Mutating a minibinder against an ArsR-type protein

The target is an HTH arsR-type domain-containing protein from a Chloroflexota bacterium.

Target sequence: MADIALFGESAVRRQILRTFFARPGIVRHVRELARELGWSATIVGQELDRLERTGILTSERIGRARRYRIDEQSPIASEIRSLVQKTIGIEARIRDTIADLPGIDEAFLYGSYARGDERSTSDLDLFVIGPVDQELLSERLTEAERELGRDINVASYERGELERLRTEGDLFIEQVFDGARVPLISRQATT

Starting binder sequence: MLEERLREAERLFAEFRDDPRARKLYAEFLAAVEASGGRPSPALLAFFLNNLQMYKLRYERRR

Backbone model:
């Protein structure tokens, strides 16, 4: 996979990059990030120092704490952001993990992630349409969760079931479709 | 109907209640039931029950 070729085998490095390049303006200090990612502060601190020395991250000291962020002065910051988002980012990893499952007609993220107000520890809300095998879907989402370090909650409906719920005015379904959504998979359905 | 589904959720949760993710999901479920005035939508109930079952599968795999 391109993610290993581009970013190496360090899982903690990939997780750190995913965190900082998910949105503009993300700032973290070592202990906070270590807790979020499930790594020791020593390991996270070493990787943060490496990324700072290479010019990808920068830091400032506030009291006794160092806070890290993307080095926006780097001439390649936008290119790194795009590469991270397309290879190891949340959307790419979820899409790639489930894309070959039979029965998925559509899939999208909704909820706080889609609105842009989620925290790095917030659950990811995935909506799936189609007759996908639920046990197989659960296995693939477990793989995605392990890689991303975040829980994924799934709402899964076959097309006929979803149509019925919408006709009946189900409040949950209405709120999902009235809200922000980030498409992951779109396929033309045939009945 | 609501009582039956609440008992089902409680039974599923009891099987892995020491899992922090399951505790969070179950608390959110109960809060959603309360916020709806005791009448959560059928799709919301299905969402929580389905996700509790998926967490159970993940919990059993980690054993």
């Amino acid at each position: 996979m391109a993610d290993i070729a581009l970013f190496g085998e360090s899982a903690v490095r990939r997780q750190i990059l995913r965190t900082f390049f998910a949105r503009p303006g993300i700032v973290r200090h070592v202990r906070e990030l270590a807790r979020e990612l499930g790594w020791s502060a020593t390991i996270v601190g070493q990787e943060l120092d490496r990324l700072e020395r290479t010019g990808i991250l920068t830091s400032e000291r506030i009291g006794r704490a160092r806070r890290y962020r993307i080095d926006e002065q780097s001439p390649i910051a936008s290119e790194i952001r795009s590469l991270v988002q397309k290879t190891i980012g949340i959307e790419a990893r979820i899409r790639d993990t489930i894309a070959d499952l039979p029965g998925i007609d559509e899939a999208f993220l909704y909820g706080s992630y889609a609105r842009g107000d989620e925290r790095s520890t917030s659950d990811l809300d995935l909506f799936v349409i189609g007759p996908v095998d639920q046990e197989l879907l659960s296995e693939r989402l477990t793989e995605a969760e392990r890689e991303l370090g975040r829980d994924i909650n799934v709402a899964s409906y076959e097309r006929g079931e979803l149509e019925r719920l919408r006709t009946e005015g189900d409040l949950f379904i209405e709120q999902v479709f009235d809200g922000a959504r980030v498409p992951l998979i779109s396929r033309q359905a045939t009945t | 109907m609501l009582e039956e589904r609440l008992r089902e959720a409680e039974r599923l949760f009891a099987e892995f209640r020491d899992d922090p993710r399951a505790r969070k999901l179950y608390a959110e479920f109960l809060a959603a039931v309360e916020a709806s005035g005791g009448r959560p939508s059928p799709a919301l109930l299905a969402f929580f029950l389905n996700n509790l079952q998926m967490y159970k599968l993940r919990y059993e795999r980690r054993r």

All structures here are computer-generated, and every effect on binding is predicted from them rather than measured.

The N51K mutant is predicted to bind the target worse than the starting design. The binder's Asn51, in helix 3, rests against target Asn153 and hydrogen-bonds to the backbone of target Val154. With lysine there, no reliable binding pose emerges. A short amide suits an exposed strand backbone, and a long, charged side chain probably cannot take its place. The starting design remains the incumbent, the best design so far and the basis for the next mutant.

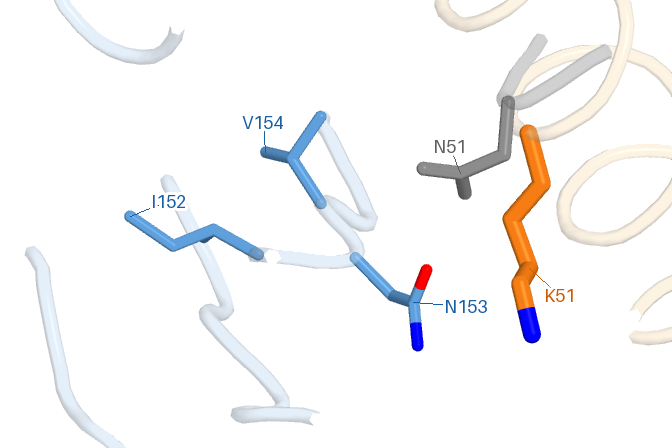
N51K beside target Ile152, Asn153 and Val154, with the old side chain in gray, the new one in orange and target residues in blue. Dashes in these pictures mark polar contacts in a single prediction; the text counts only contacts that most of the models share.

Together, A43S and Y55W hurt predicted binding. Both lie in binder helix 3. Ala43 nestles among target Tyr157, Leu165, Phe172 and Ile173, with backbone hydrogen bonds to target Tyr157 and Asp170, while the binder's Tyr55 hydrogen-bonds to target Asn153. The mutant cannot be placed with confidence. A hydroxyl may be unwelcome in the first, largely nonpolar site, or tryptophan may fail to replace the tyrosine's bond. Neither mutation is kept.

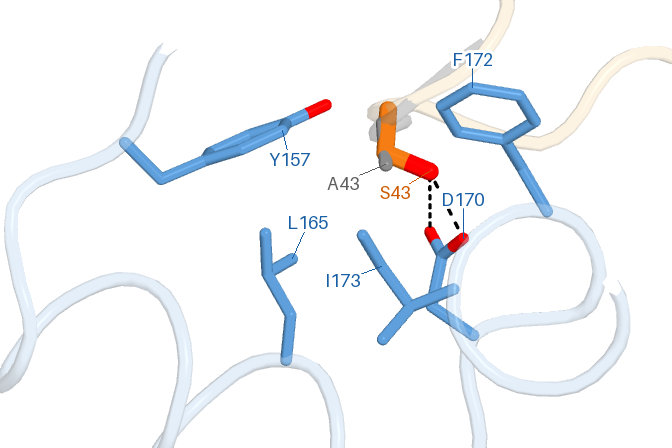
A43S among target Tyr157, Leu165, Asp170, Phe172 and Ile173.

Consider R21K, which is expected to leave binding about the same. Arg21, in binder helix 2, forms salt bridges with target Glu145 and Asp151, and lysine retains only the one with Asp151. A positive charge beside that aspartate may be most of what this position needs. The incumbent keeps its arginine.

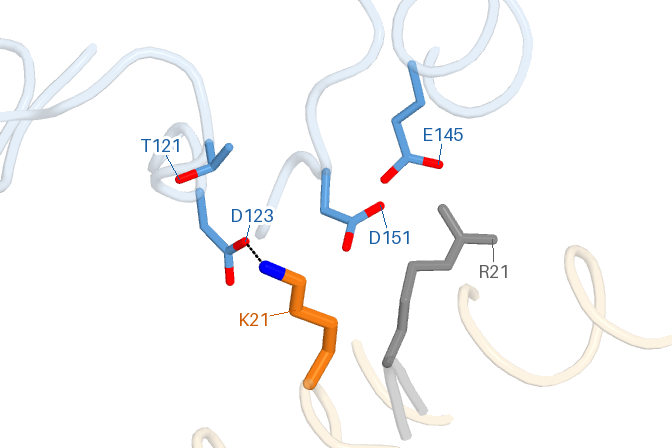
R21K with target Thr121, Asp123, Glu145 and Asp151.

The mutant combining K24P, L25I and R58I binds far worse, according to the prediction. In the incumbent, Lys24 pairs with target Asp123, Leu25 grazes target Asn153, and Arg58 lies against target Thr142 while pairing with target Glu145. No trustworthy pose is found for the mutant. It removes two positive charges facing an acidic surface and puts a helix-breaking proline into helix 2, either of which could explain the loss. The incumbent stands.

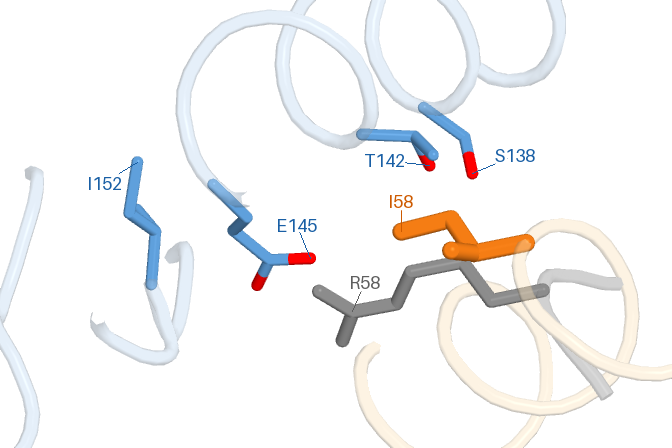
R58I laid onto the earlier design's pose, near target Ser138, Thr142, Glu145 and Ile152.

The A43G change greatly helps predicted binding. Losing the methyl group ends this residue's packing against target Tyr157, Leu165, Phe172 and Ile173, but the backbone hydrogen bonds to target Tyr157 and Asp170 survive. Farther along helix 3, the binder's Arg61 trades a salt bridge with target Glu139 for a hydrogen bond to target Ser138. Less packing can accompany a better fit: plausibly the methyl crowds this spot, and glycine lets the helix settle. This mutant becomes the incumbent.

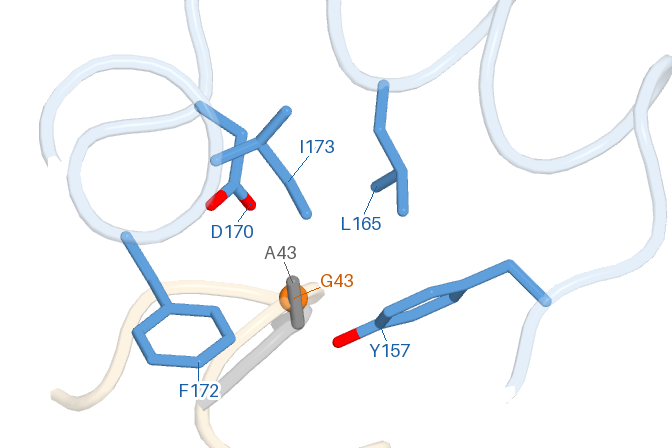
A43G with target Tyr157, Leu165, Asp170, Phe172 and Ile173.

Consider R21E, L44F and R61A, which together sharply worsen modelled binding. The binder's Glu21 loses the arginine's links to target Glu145, Asp151 and Ile152. Its Phe44 only skims target Phe172, where leucine sat snugly, and its Ala61 no longer reaches target Ser138 or Glu139. The salt bridge from binder Lys24 to target Asp123 also disappears. Charge repulsion at position 21 is a likely contributor, though it is not tested alone. All three are discarded.

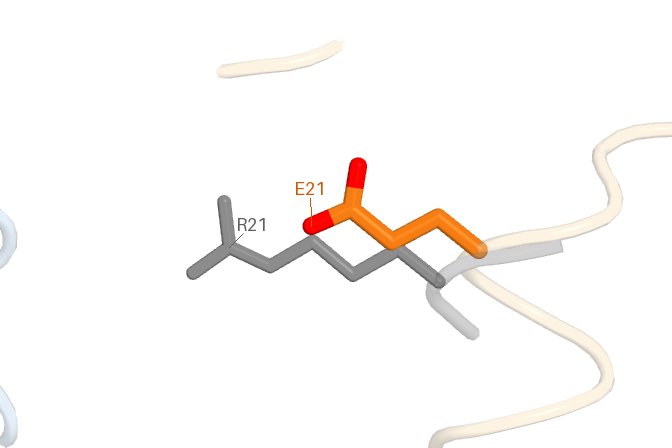
R21E with the old binder laid onto the new pose and no target residue near enough to draw.

The mutant carrying F47Y and N50Q is predicted to bind better. In binder helix 3, Tyr47 covers the same target residues as the phenylalanine: Asn153, Val154, Ala155 and Phe172. The binder's Asn50 only brushes the target, whereas the longer Gln50 lies against target Ser156 and hydrogen-bonds to its backbone. Binder Lys24 also gains a bond to the backbone of target Thr121. Glutamine's reach is an appealing explanation, but the tyrosine may contribute too. Both enter the incumbent.

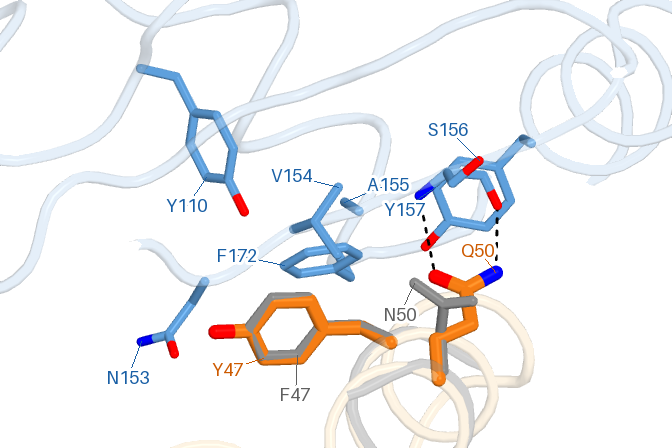
F47Y and N50Q with target Tyr110, Phe172 and the strand from Asn153 to Tyr157.

The combined R11E, L30Q and R63Q change hurts predicted binding. These binder positions, in helix 1, helix 2 and the terminal loop respectively, make no lasting contact with the target before or after. Hydrogen bonds from binder Lys24 to target Thr121 and from binder Arg61 to target Ser138 vanish, but the local contacts do not explain why. A more negative binder may be less suited to this acidic site. The incumbent is unchanged.

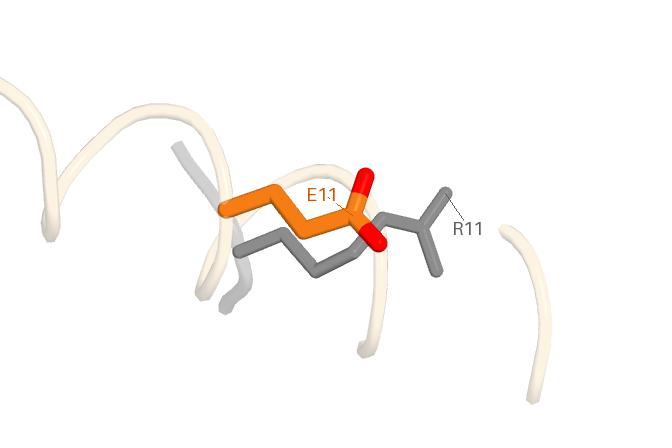
R11E, with no target residue close enough to be shown.

Take K24R, P42A and G43P, which together are expected to weaken binding greatly. The binder's Arg24 pairs with target Asp123 and Asp151 but lacks the bond to target Thr121. Early in helix 3, Ala42 gives up a faint contact with target Leu165 and Asp170. Binder Pro43 presses against target Tyr157 and Leu165 and loses the backbone bond to target Asp170, while binder Leu44 leaves target Phe172. Proline adds bulk and has no backbone NH to donate, making position 43 a reasonable suspect. New contacts from binder Gln50 and Met54 do not compensate, and the mutant is dropped.

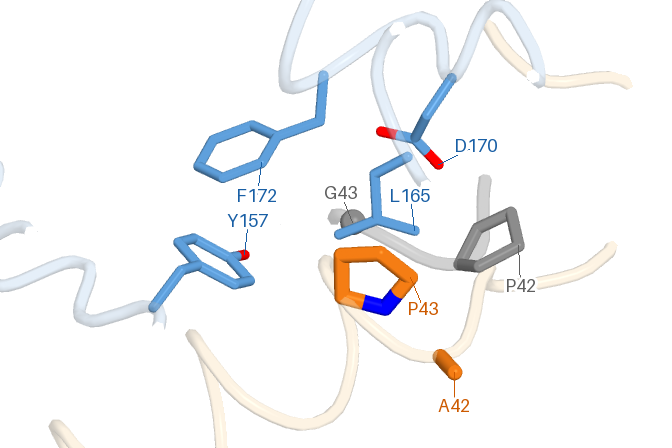
G43P and P42A near target Tyr157, Leu165, Asp170 and Phe172.

The M54N mutant binds worse in the prediction. Met54, in binder helix 3, spans target Leu137, Ser138 and Val154, whereas asparagine touches only Ser138. The hydrogen bonds from binder Lys24 and Arg61 are also lost, although Arg61 regains its salt bridge with target Glu139. A short polar group probably cannot cover the hydrophobic patch between the target's helix and strand. Methionine stays.

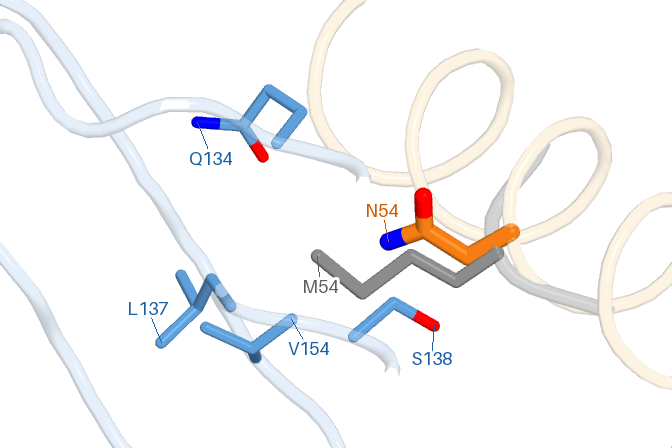
M54N with target Gln134, Leu137, Ser138 and Val154.

Introducing G43P, Q50F and N51K together badly hurts predicted binding. In the incumbent, all three binder positions make hydrogen bonds involving backbone atoms: Gly43 with target Tyr157 and Asp170, Gln50 with target Ser156, and Asn51 with target Val154. The mutant has no dependable pose, so its contacts cannot be read. N51K is already unfavorable alone, and the other replacements probably remove further bonds along the strand. None is retained.

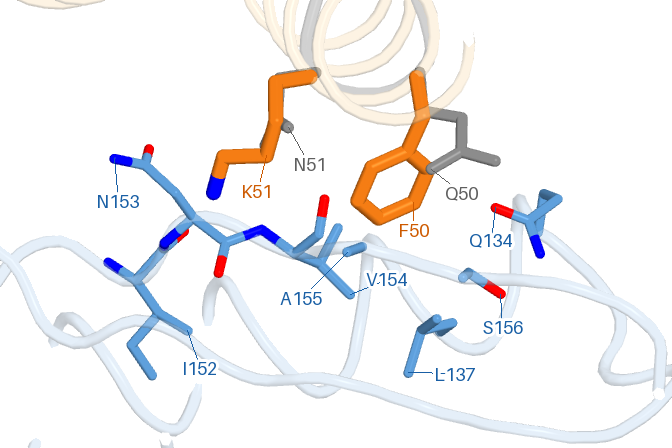
Q50F and N51K laid onto the earlier design's pose, beside target Gln134, Leu137 and Ile152 through Ser156.

Consider Q50N with N51Q, a swap that worsens modelled binding. The binder's shortened Asn50 loses the hydrogen bond to target Ser156. Its lengthened Gln51 still bonds to the backbone of target Val154, but binder Tyr47 slips off target Asn153 and binder Lys24 loses its bond to target Thr121. Since both positions remain amides, side-chain length seems to matter as well as chemistry. The incumbent holds.

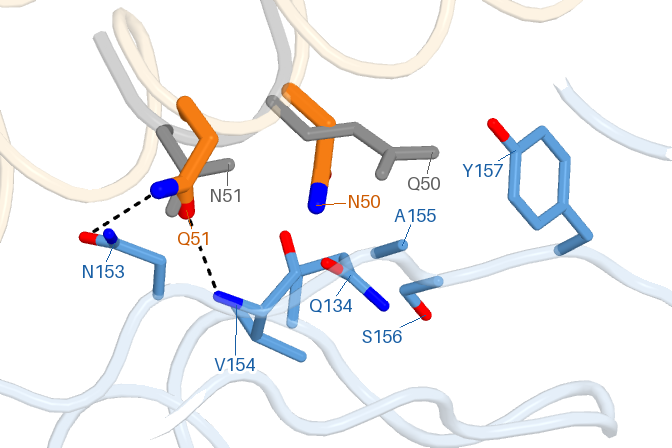
Q50N and N51Q with target Gln134 and Asn153 through Tyr157.

The mutant with K24E and Y47F is predicted to bind far worse. The binder's Glu24 loses both the salt bridge with target Asp123 and the bond to target Thr121, while its Phe47 keeps the ring's existing partners. Because phenylalanine served in earlier incumbents, placing a negative charge near the target's aspartate is the likelier main cause. Both mutations are rejected.

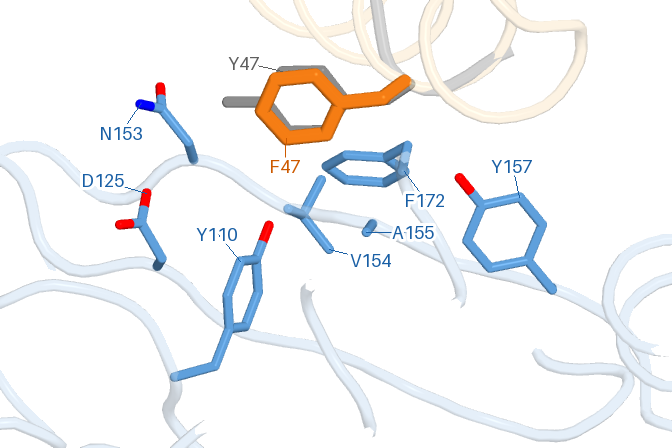
Y47F among target Tyr110, Asp125, Asn153, Val154, Ala155, Tyr157 and Phe172.

The triple change Q50H, N51G and L57F strongly hurts computed binding. In binder helix 3, His50 preserves the bond to target Ser156, and Phe57 extends leucine's contact with target Glu135 to target Gln134 and Ser138. Binder Gly51, however, loses hold of target Asn153 and Val154, and binder Tyr47 also parts from Asn153. Extra packing elsewhere apparently cannot replace the amide at position 51, although no mutation is isolated here. The incumbent remains.

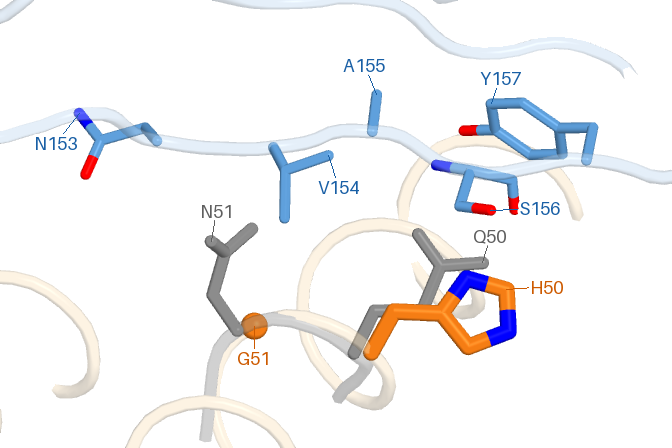
Q50H and N51G along target Asn153 through Tyr157.

Consider S36N, which leaves predicted binding essentially unchanged. Ser36, in binder helix 2, only just reaches target Leu171, and asparagine makes fuller contact with it. A polar amide against a leucine probably offers little, so an added contact need not be an improvement. Serine is kept.

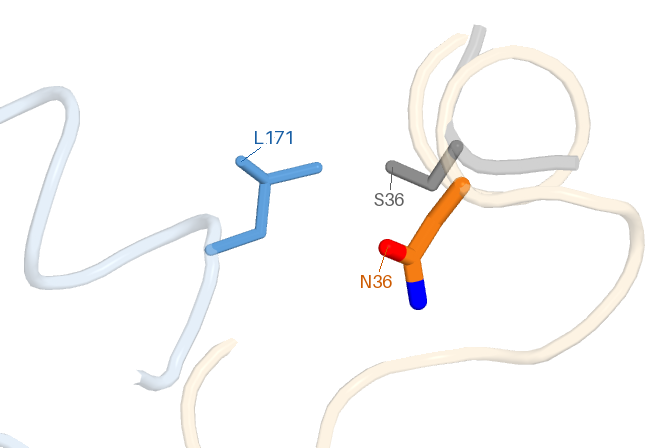
S36N next to target Leu171.

The mutant bearing A22I, L44Y and R58K is expected to bind better. Ile22, in binder helix 2, has no persistent target contact, like the alanine before it. In helix 3, Tyr44 keeps the contact with target Phe172, and Lys58 maintains the salt bridge with target Glu145 while settling against target Thr142. Elsewhere, binder Arg5 gains a salt bridge with target Glu161, and binder Asn51 and Met54 add packing with target Val154 and Gln134, respectively. The benefit may come from a small adjustment across the interface and cannot be assigned to one mutation. All three are carried forward.

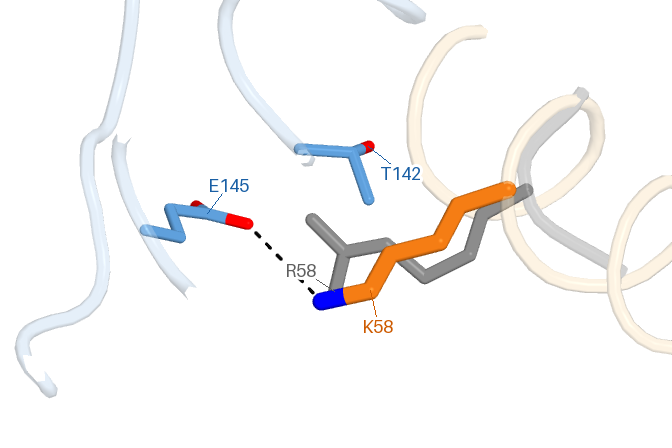
R58K with target Thr142 and Glu145.

This incumbent is the best design overall. It carries A22I, A43G, L44Y, F47Y, N50Q and R58K, has a confidently modelled interface, and is predicted to bind far better than the starting design.

Final binder sequence: MLEERLREAERLFAEFRDDPRIRKLYAEFLAAVEASGGRPSPGYLAYFLQNLQMYKLKYERRR

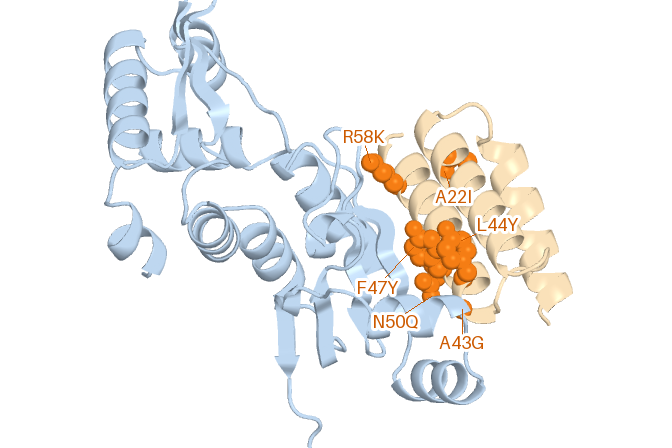
The whole final complex, with the target in pale blue, the binder in pale orange and side chains that differ from the start as orange spheres.

For this target, the predictions favor a binder helix lying closely along the strand from Asn153 to Tyr157. Glycine at binder position 43 gives the clearest single gain, keeping backbone hydrogen bonds with minimal bulk. Amides of the appropriate length, Gln50 and Asn51, bond to the target's backbone. Around them, the favored binder has an aromatic ring at 47, tyrosine or leucine at 44 against target Phe172, and a long hydrophobic side chain at 54 over target Leu137 and Val154. Positive side chains at binder positions 21, 24 and 58 meet target Asp151, Asp123 and Glu145, while binder Arg61 adds polar contacts around target Ser138.

The predictions disfavor lysine at binder position 51 and a short polar residue at 54. On the evidence of combined mutations, they also argue against acidic residues at 21 or 24, proline at 24 or 43, glycine at 51, and exchanging the amides at 50 and 51.